Replacing residues in a nanobody against a ParE-like toxin domain

The target was a ParE-like toxin domain-containing protein of a type II toxin-antitoxin system from Alicyclobacillaceae, and its sequence, possibly a single domain, was: MIPFFHRPPFERYIKKLVEKPLKNLFQEAVMDILTNPYCGQIKVGDLQGFWGYDIQYKGINYEIAYVIIENDDGSPQSVVFYMAGTRENFWNEIKRYLR

The starting binder was a 116-residue nanobody (VHH): QLQLVESGGGLVQAGGSLRLSCTASGSIYNAGWFRQGPGKEREFVAVIAGGDVFIYYVDSVKGRFTISRDNAKNTLYLQMNSLKSEDTAVYYCAAQALNGDPVWYWGKGTRVTVSS

Backbone model:
Amino acid sequence: MIPFFHRPPFERYIKKLVEKPLKNLFQEAVMDILTNPYCGQIKVGDLQGFWGYDIQYKGINYEIAYVIIENDDGSPQSVVFYMAGTRENFWNEIKRYLR
Amino acid sequence: QLQLVESGGGLVQAGGSLRLSCTASGSIYNAGWFRQGPGKEREFVAVIAGGDVFIYYVDSVKGRFTISRDNAKNTLYLQMNSLKSEDTAVYYCAAQALNGDPVWYWGKGTRVTVSS
Repeated sequence: MIPFFHRPPFERYIKKLVEKPLKNLFQEAVMDILTNPYCGQIKVGDLQGFWGYDIQYKGINYEIAYVIIENDDGSPQSVVFYMAGTRENFWNEIKRYLR
Repeated sequence: QLQLVESGGGLVQAGGSLRLSCTASGSIYNAGWFRQGPGKEREFVAVIAGGDVFIYYVDSVKGRFTISRDNAKNTLYLQMNSLKSEDTAVYYCAAQALNGDPVWYWGKGTRVTVSS
């Protein structure tokens, strides 16, 4: 696994997870990202530089927003987990956080 | 700035146990144990993240090693049971300061040697 960091919105969200099956899905998603950071979906436009990882649970779409910090040779150096949440308004929340 | 000091390494027979400790100069948030065997690259062993919401182990140590922490003492532990010769390595503590810069700080390591 590569080095990683949690930003406060991500921290707050994962601490609120109560249902164990959902918590396990988030734990597995974080490990997938730390094993291969490019497994998510790259974002474009105002969100350039961000990646998203989708989690589906009981008909609800959840997403993890993260950034890959790369070495000069393009290999992944570290991952910064910015936020997690449901898809509705999720990326607007990230834009507000970055201000 | 976070300073980390490991202890508890040593020589142990295969099948034995050791407990590693890592004392931090301040409060820690994400933390873990990493190791570097002879002629090998450093690999993660166990990580405790998100205020212990997520706990990860490398497959080779699952069921044998247990990571834990004592926040009141700023101390991270690794209980290592059923040790094997392939567990021989320098073990490093790494952690991030609570409410600090997004930096992983590293200890100088403690040597574990498992003899057959």

The site combined the target's N-terminal loop (M1, P3), strand residues (F4, F5, H6, F81) and helical residues (F10, E11, I14, K15, K23, F26, Q27, V30, M31). Binder residues 53 to 56 lay against the helices, binder Q96, P102 and W104 met the strand around target F4 and F5, and binder Y29 reached target H6 and E11. Numbering is sequential along each chain, with no antibody scheme. All structures, and every verdict on binding, came from computation rather than measurement.

The first variant, F54→W, ranked lower than the starting design. Binder F54 had rested against target I14, F26, Q27 and V30, a mostly hydrophobic helical patch. The tryptophan variant could not be placed reliably, so its contacts were unknown, but the larger ring may have been hard to accommodate.

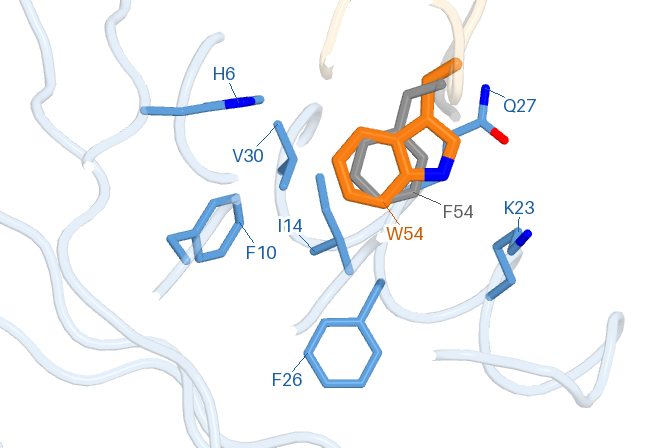
F54→W near target I14, F26, Q27 and V30, with the old side chain in gray, the new one in orange and target residues in blue. Each close-up shows one of several predicted models, with close polar atoms joined by dashes; a bond that most other predictions lack is treated as absent in the text.

V53→Q was predicted to impair binding. The valine had touched target I14, K15 and K23, and no dependable pose emerged with glutamine. Lysines have long hydrocarbon stems beneath their charges, so a compact nonpolar residue may have suited this spot better than a flexible amide.

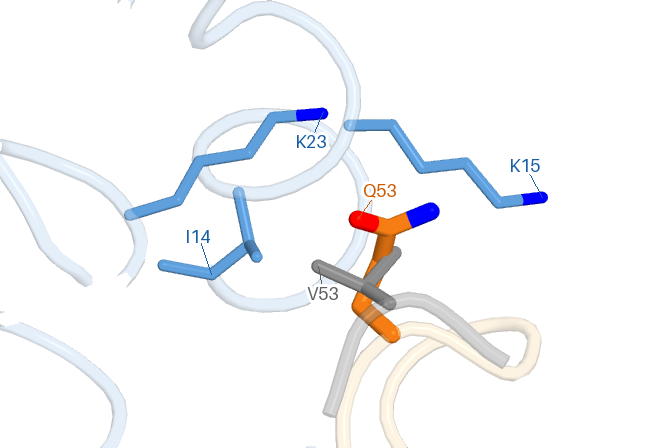
V53→Q beside target I14, K15 and K23.

F54→N was predicted to destabilize the complex severely, and the binder's placement became uncertain. A small polar asparagine probably could not cover target I14, F26 and V30 as the phenyl ring had.

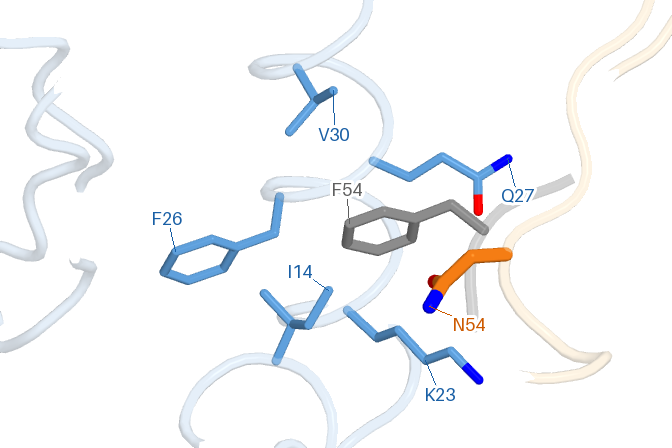
F54→N, laid onto the earlier design's pose, with target I14, F26, Q27 and V30.

V103→F ranked far lower. Binder V103 had only grazed target F5, and the variant gave no trustworthy pose to explain the drop. Evidently a light contact was no guarantee that a bigger side chain would be useful.

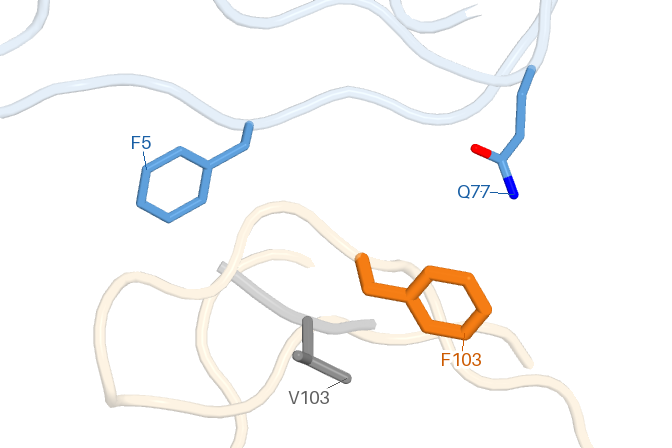
V103→F with target F5 and Q77.

N30→Y was expected to hurt badly. The asparagine had sat against target F4, whereas the tyrosine variant had no well-defined position on the target. The space beside the strand may have been too tight for a ring.

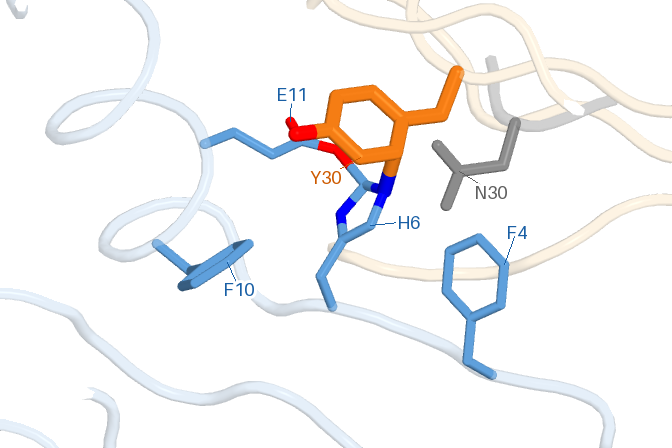
N30→Y near target F4, H6, F10 and E11.

Y29→H was predicted to improve binding and became the running best. Tyrosine had leaned on target H6 and hydrogen-bonded to target E11. Histidine kept the bond to E11 and gave up the H6 contact. The smaller ring may have served the glutamate with an easier fit, although the contacts alone did not account for the gain.

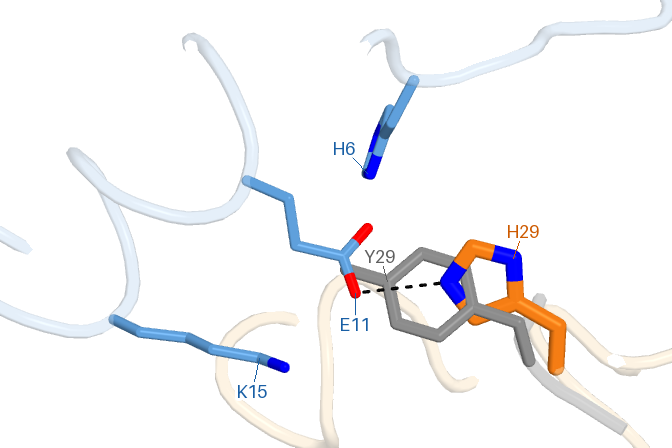
Y29→H with target H6, E11 and K15.

With H29 carried forward, W104→F ranked far below the running best. Tryptophan had covered target P3, F4 and F5 and hydrogen-bonded to the F4 backbone. The variant could not be positioned with confidence. Phenylalanine is smaller and lacks the indole NH, and either difference could have mattered.

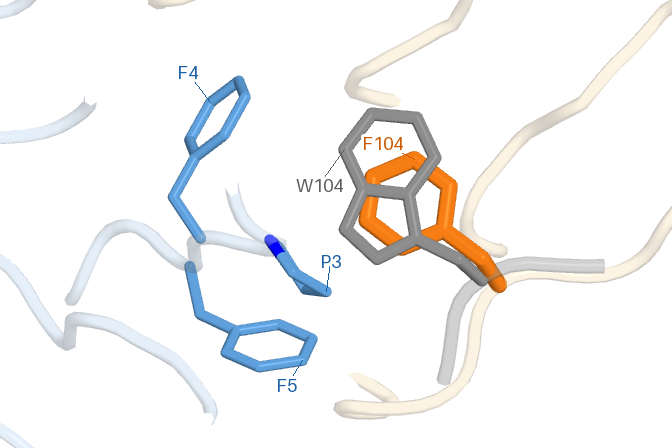
W104→F beside target P3, F4 and F5.

A49→Y was expected to hurt. Alanine had touched only target F4. Tyrosine kept that contact, reached target H6 and F10 and hydrogen-bonded to H6, while binder F54 picked up target K23. These additions did not explain the loss, though the bulky ring may have strained the binder's loop.

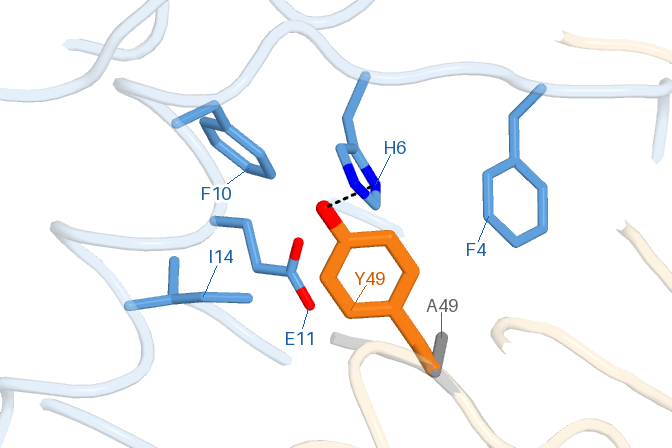
A49→Y among target F4, H6 and F10.

W104→V was predicted to impair binding greatly. Valine retained target P3 but lost F4, F5 and the backbone hydrogen bond. The binder also shifted, separating its V47 from target M1 and its F54 from target F26, and breaking the bond from its Y56 to the target Q27 backbone. Together with the phenylalanine result, this suggested that the indole helped anchor the whole pose.

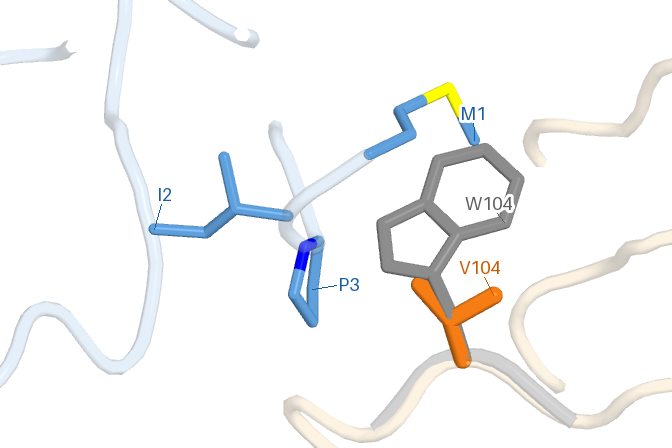
W104→V with target M1, I2 and P3, the old binder laid onto the new pose.

F54→Y ranked far lower. In the running best, the phenylalanine had contacted target I14, F26 and Q27, and with tyrosine no reliable arrangement was found. The only addition was a hydroxyl, which may have been crowded or left without a partner in this greasy patch.

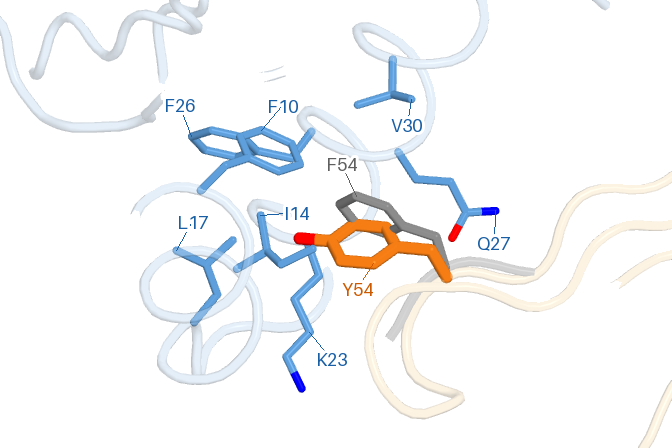
F54→Y, laid onto the earlier design's pose, near target I14, L17, F26 and Q27.

N30→D left predicted binding about the same and was not kept. Aspartate stayed against target F4 and added a hydrogen bond to target H6, while binder V53 gained target K23. Its close resemblance to asparagine in size and shape probably explained the tolerance.

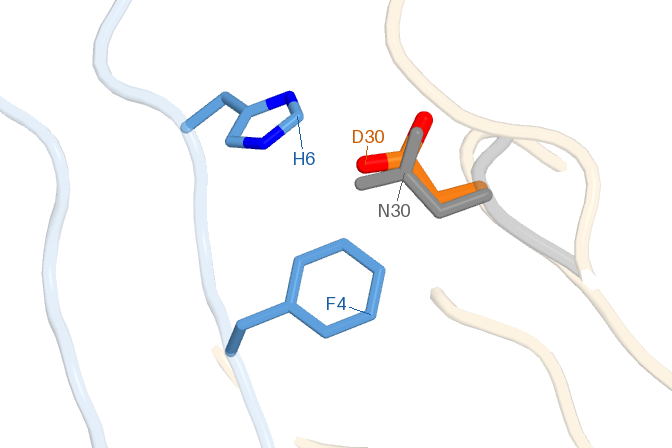
N30→D beside target F4 and H6.

Q96→Y was predicted to destabilize the complex strongly. Both side chains touched target F5, but only glutamine hydrogen-bonded to the target F4 backbone. Binder N30 gained a bond to that backbone and binder H29 met target H6, without making up the difference. The glutamine amide seemed well suited to the exposed backbone of the strand.

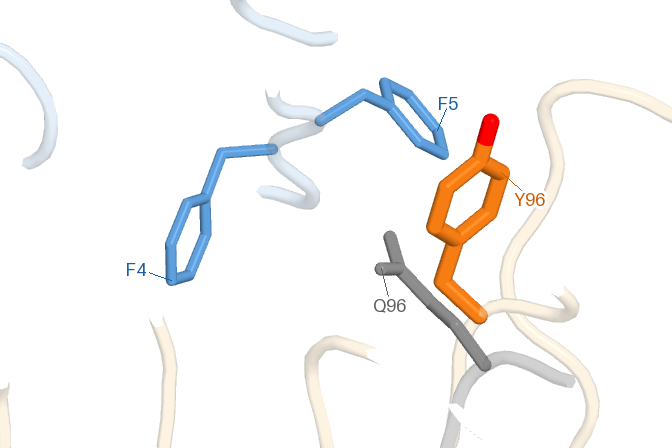
Q96→Y with target F4 and F5.

V47→I was expected to hurt a great deal. Isoleucine touched target M1 and F4 just as valine had, while binder Y56 lost target M1 and binder F54 gained target F10. Such modest changes did not explain so large a drop. The extra carbon may have crowded a closely fitted region.

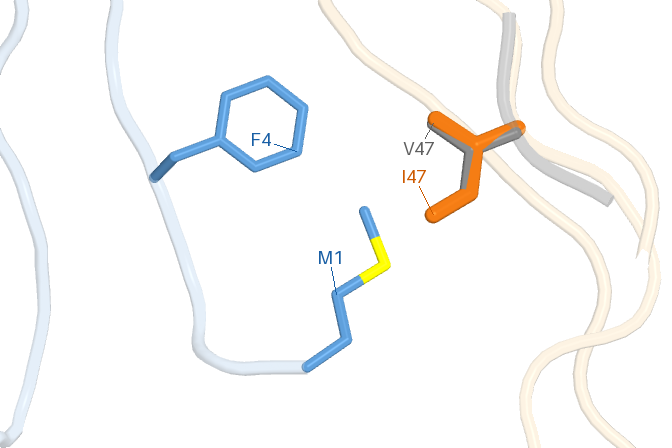
V47→I next to target M1 and F4.

Y56→F ranked higher and joined H29 in the running best. Removing the hydroxyl cost the hydrogen bond to the target Q27 backbone, but the ring kept target M1, Q27 and M31 and added V30. Elsewhere, the binder G50 backbone bonded to target H6, and binder V53 and F54 gained target K23 and F10, respectively. A plain ring may have settled better on this methionine-rich surface, outweighing the lost bond.

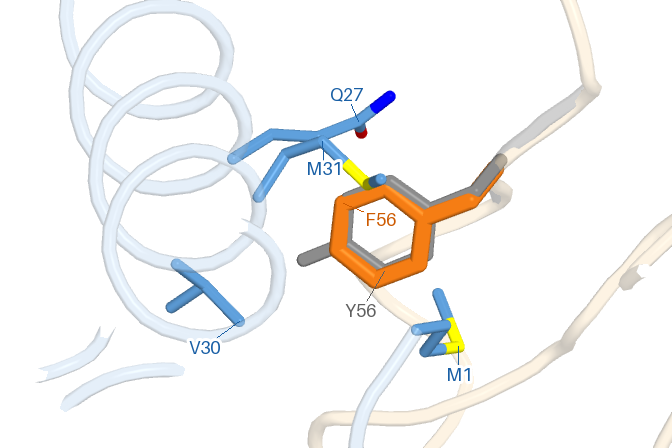
Y56→F among target M1, Q27, V30 and M31.

G50→F was predicted to stabilize the complex and was carried forward too. Glycine had offered just its backbone bond to target H6. Phenylalanine instead nestled against target F4, H6, F10 and F81. Binder N30 now hydrogen-bonded to target H6 and the binder G51 backbone to target E11, while binder F54 lost target F10. The likeliest reading was that the new ring filled an aromatic hollow that glycine had left open.

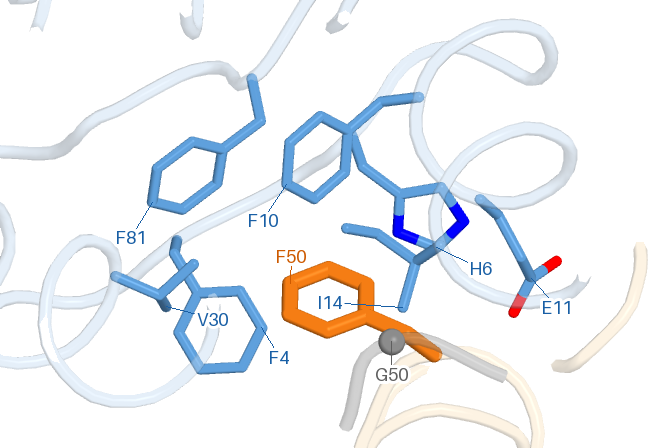
G50→F with target F4, H6, F10 and F81.

F50→Y ranked far below that new running best. Tyrosine kept target F4, H6 and F10, added E11 and I14 and hydrogen-bonded to H6, but lost F81. The bonds from binder N30 and G51 disappeared, binder V53 left target K15, and binder H29 gained target H6. The hydroxyl probably steered the ring away from F81 and disturbed the neighboring polar contacts.

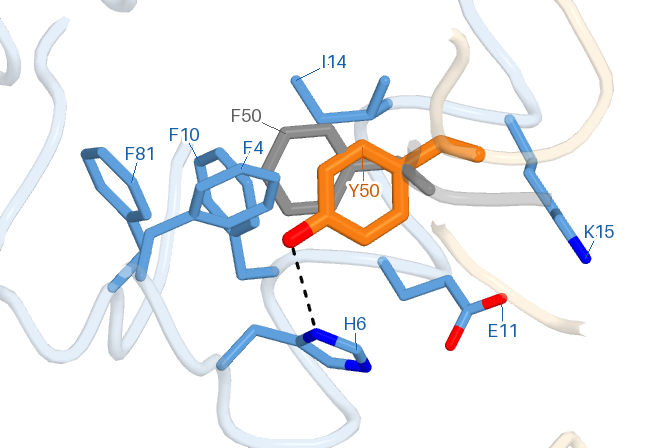
F50→Y near target F4, H6, F10, E11, I14 and F81.

F54→T was predicted to impair binding severely. Of target I14, F26, Q27 and V30, threonine reached only Q27, and a new contact between binder F50 and target V30 did not compensate. As with asparagine, the side chain appeared too short and polar for the patch.

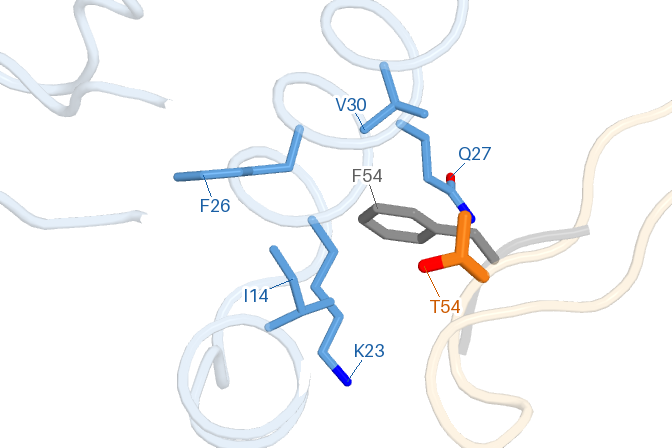
F54→T with target I14, F26, Q27 and V30.

N30→V was expected to hurt considerably, ranking far lower. Valine still touched target F4 but could not hydrogen-bond to target H6. Binder H29 took up contact and a hydrogen bond with H6, and binder F50 gained target I14, to no avail. With aspartate tolerated and tyrosine disfavored, binder position 30 seemed to need a side chain both small and polar.

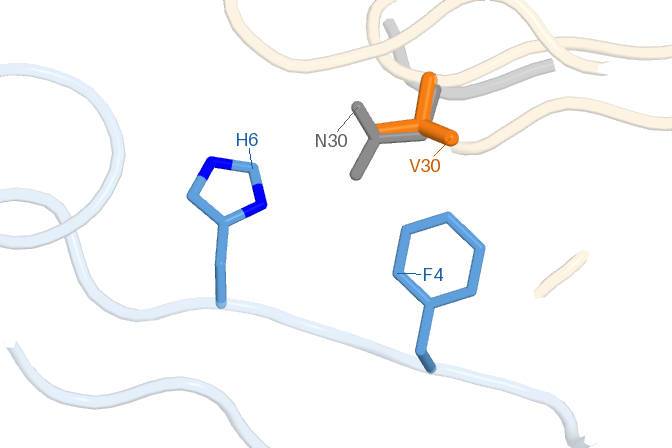
N30→V beside target F4 and H6.

The best design overall carried Y29→H, G50→F and Y56→F. It ranked far higher than the start and had a confidently predicted interface.

Its sequence was: QLQLVESGGGLVQAGGSLRLSCTASGSIHNAGWFRQGPGKEREFVAVIAFGDVFIFYVDSVKGRFTISRDNAKNTLYLQMNSLKSEDTAVYYCAAQALNGDPVWYWGKGTRVTVSS

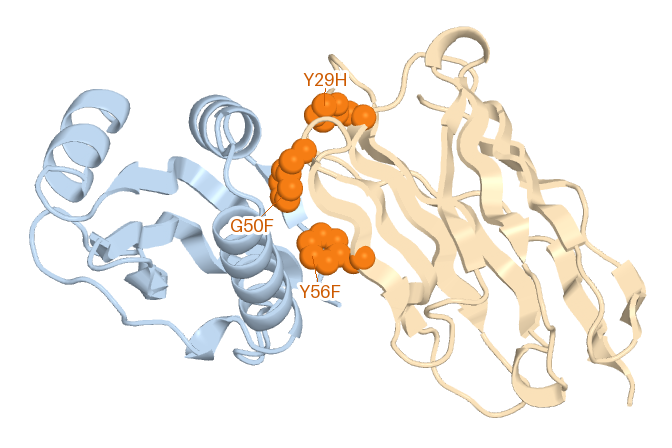
The whole final complex, with the target in pale blue, the binder in pale orange and the side chains that differ from the start as orange spheres.

Against this target, the predictions favored plain phenyl rings on the hydrophobic surfaces: binder F50 against target F4, H6, F10 and F81, binder F54 against target I14, F26, Q27 and V30, and binder F56 against target M1, Q27, V30 and M31. Tyrosine ranked below phenylalanine at each position, even where it made a hydrogen bond, and position 54 also disfavored tryptophan and small polar residues.

Along the target's strand and at its E11, the predictions favored well-placed hydrogen-bonding groups. These were binder Q96 and W104 for the target F4 backbone, asparagine or aspartate at binder position 30 near target H6, and histidine at binder position 29 for target E11. They argued against losing those groups and against enlarging binder V47, A49, V53 or V103, at least with the replacements tried. Added bulk was predicted to help at position 50, where a nonpolar ring met an aromatic patch, but extra contacts alone were a poor guide.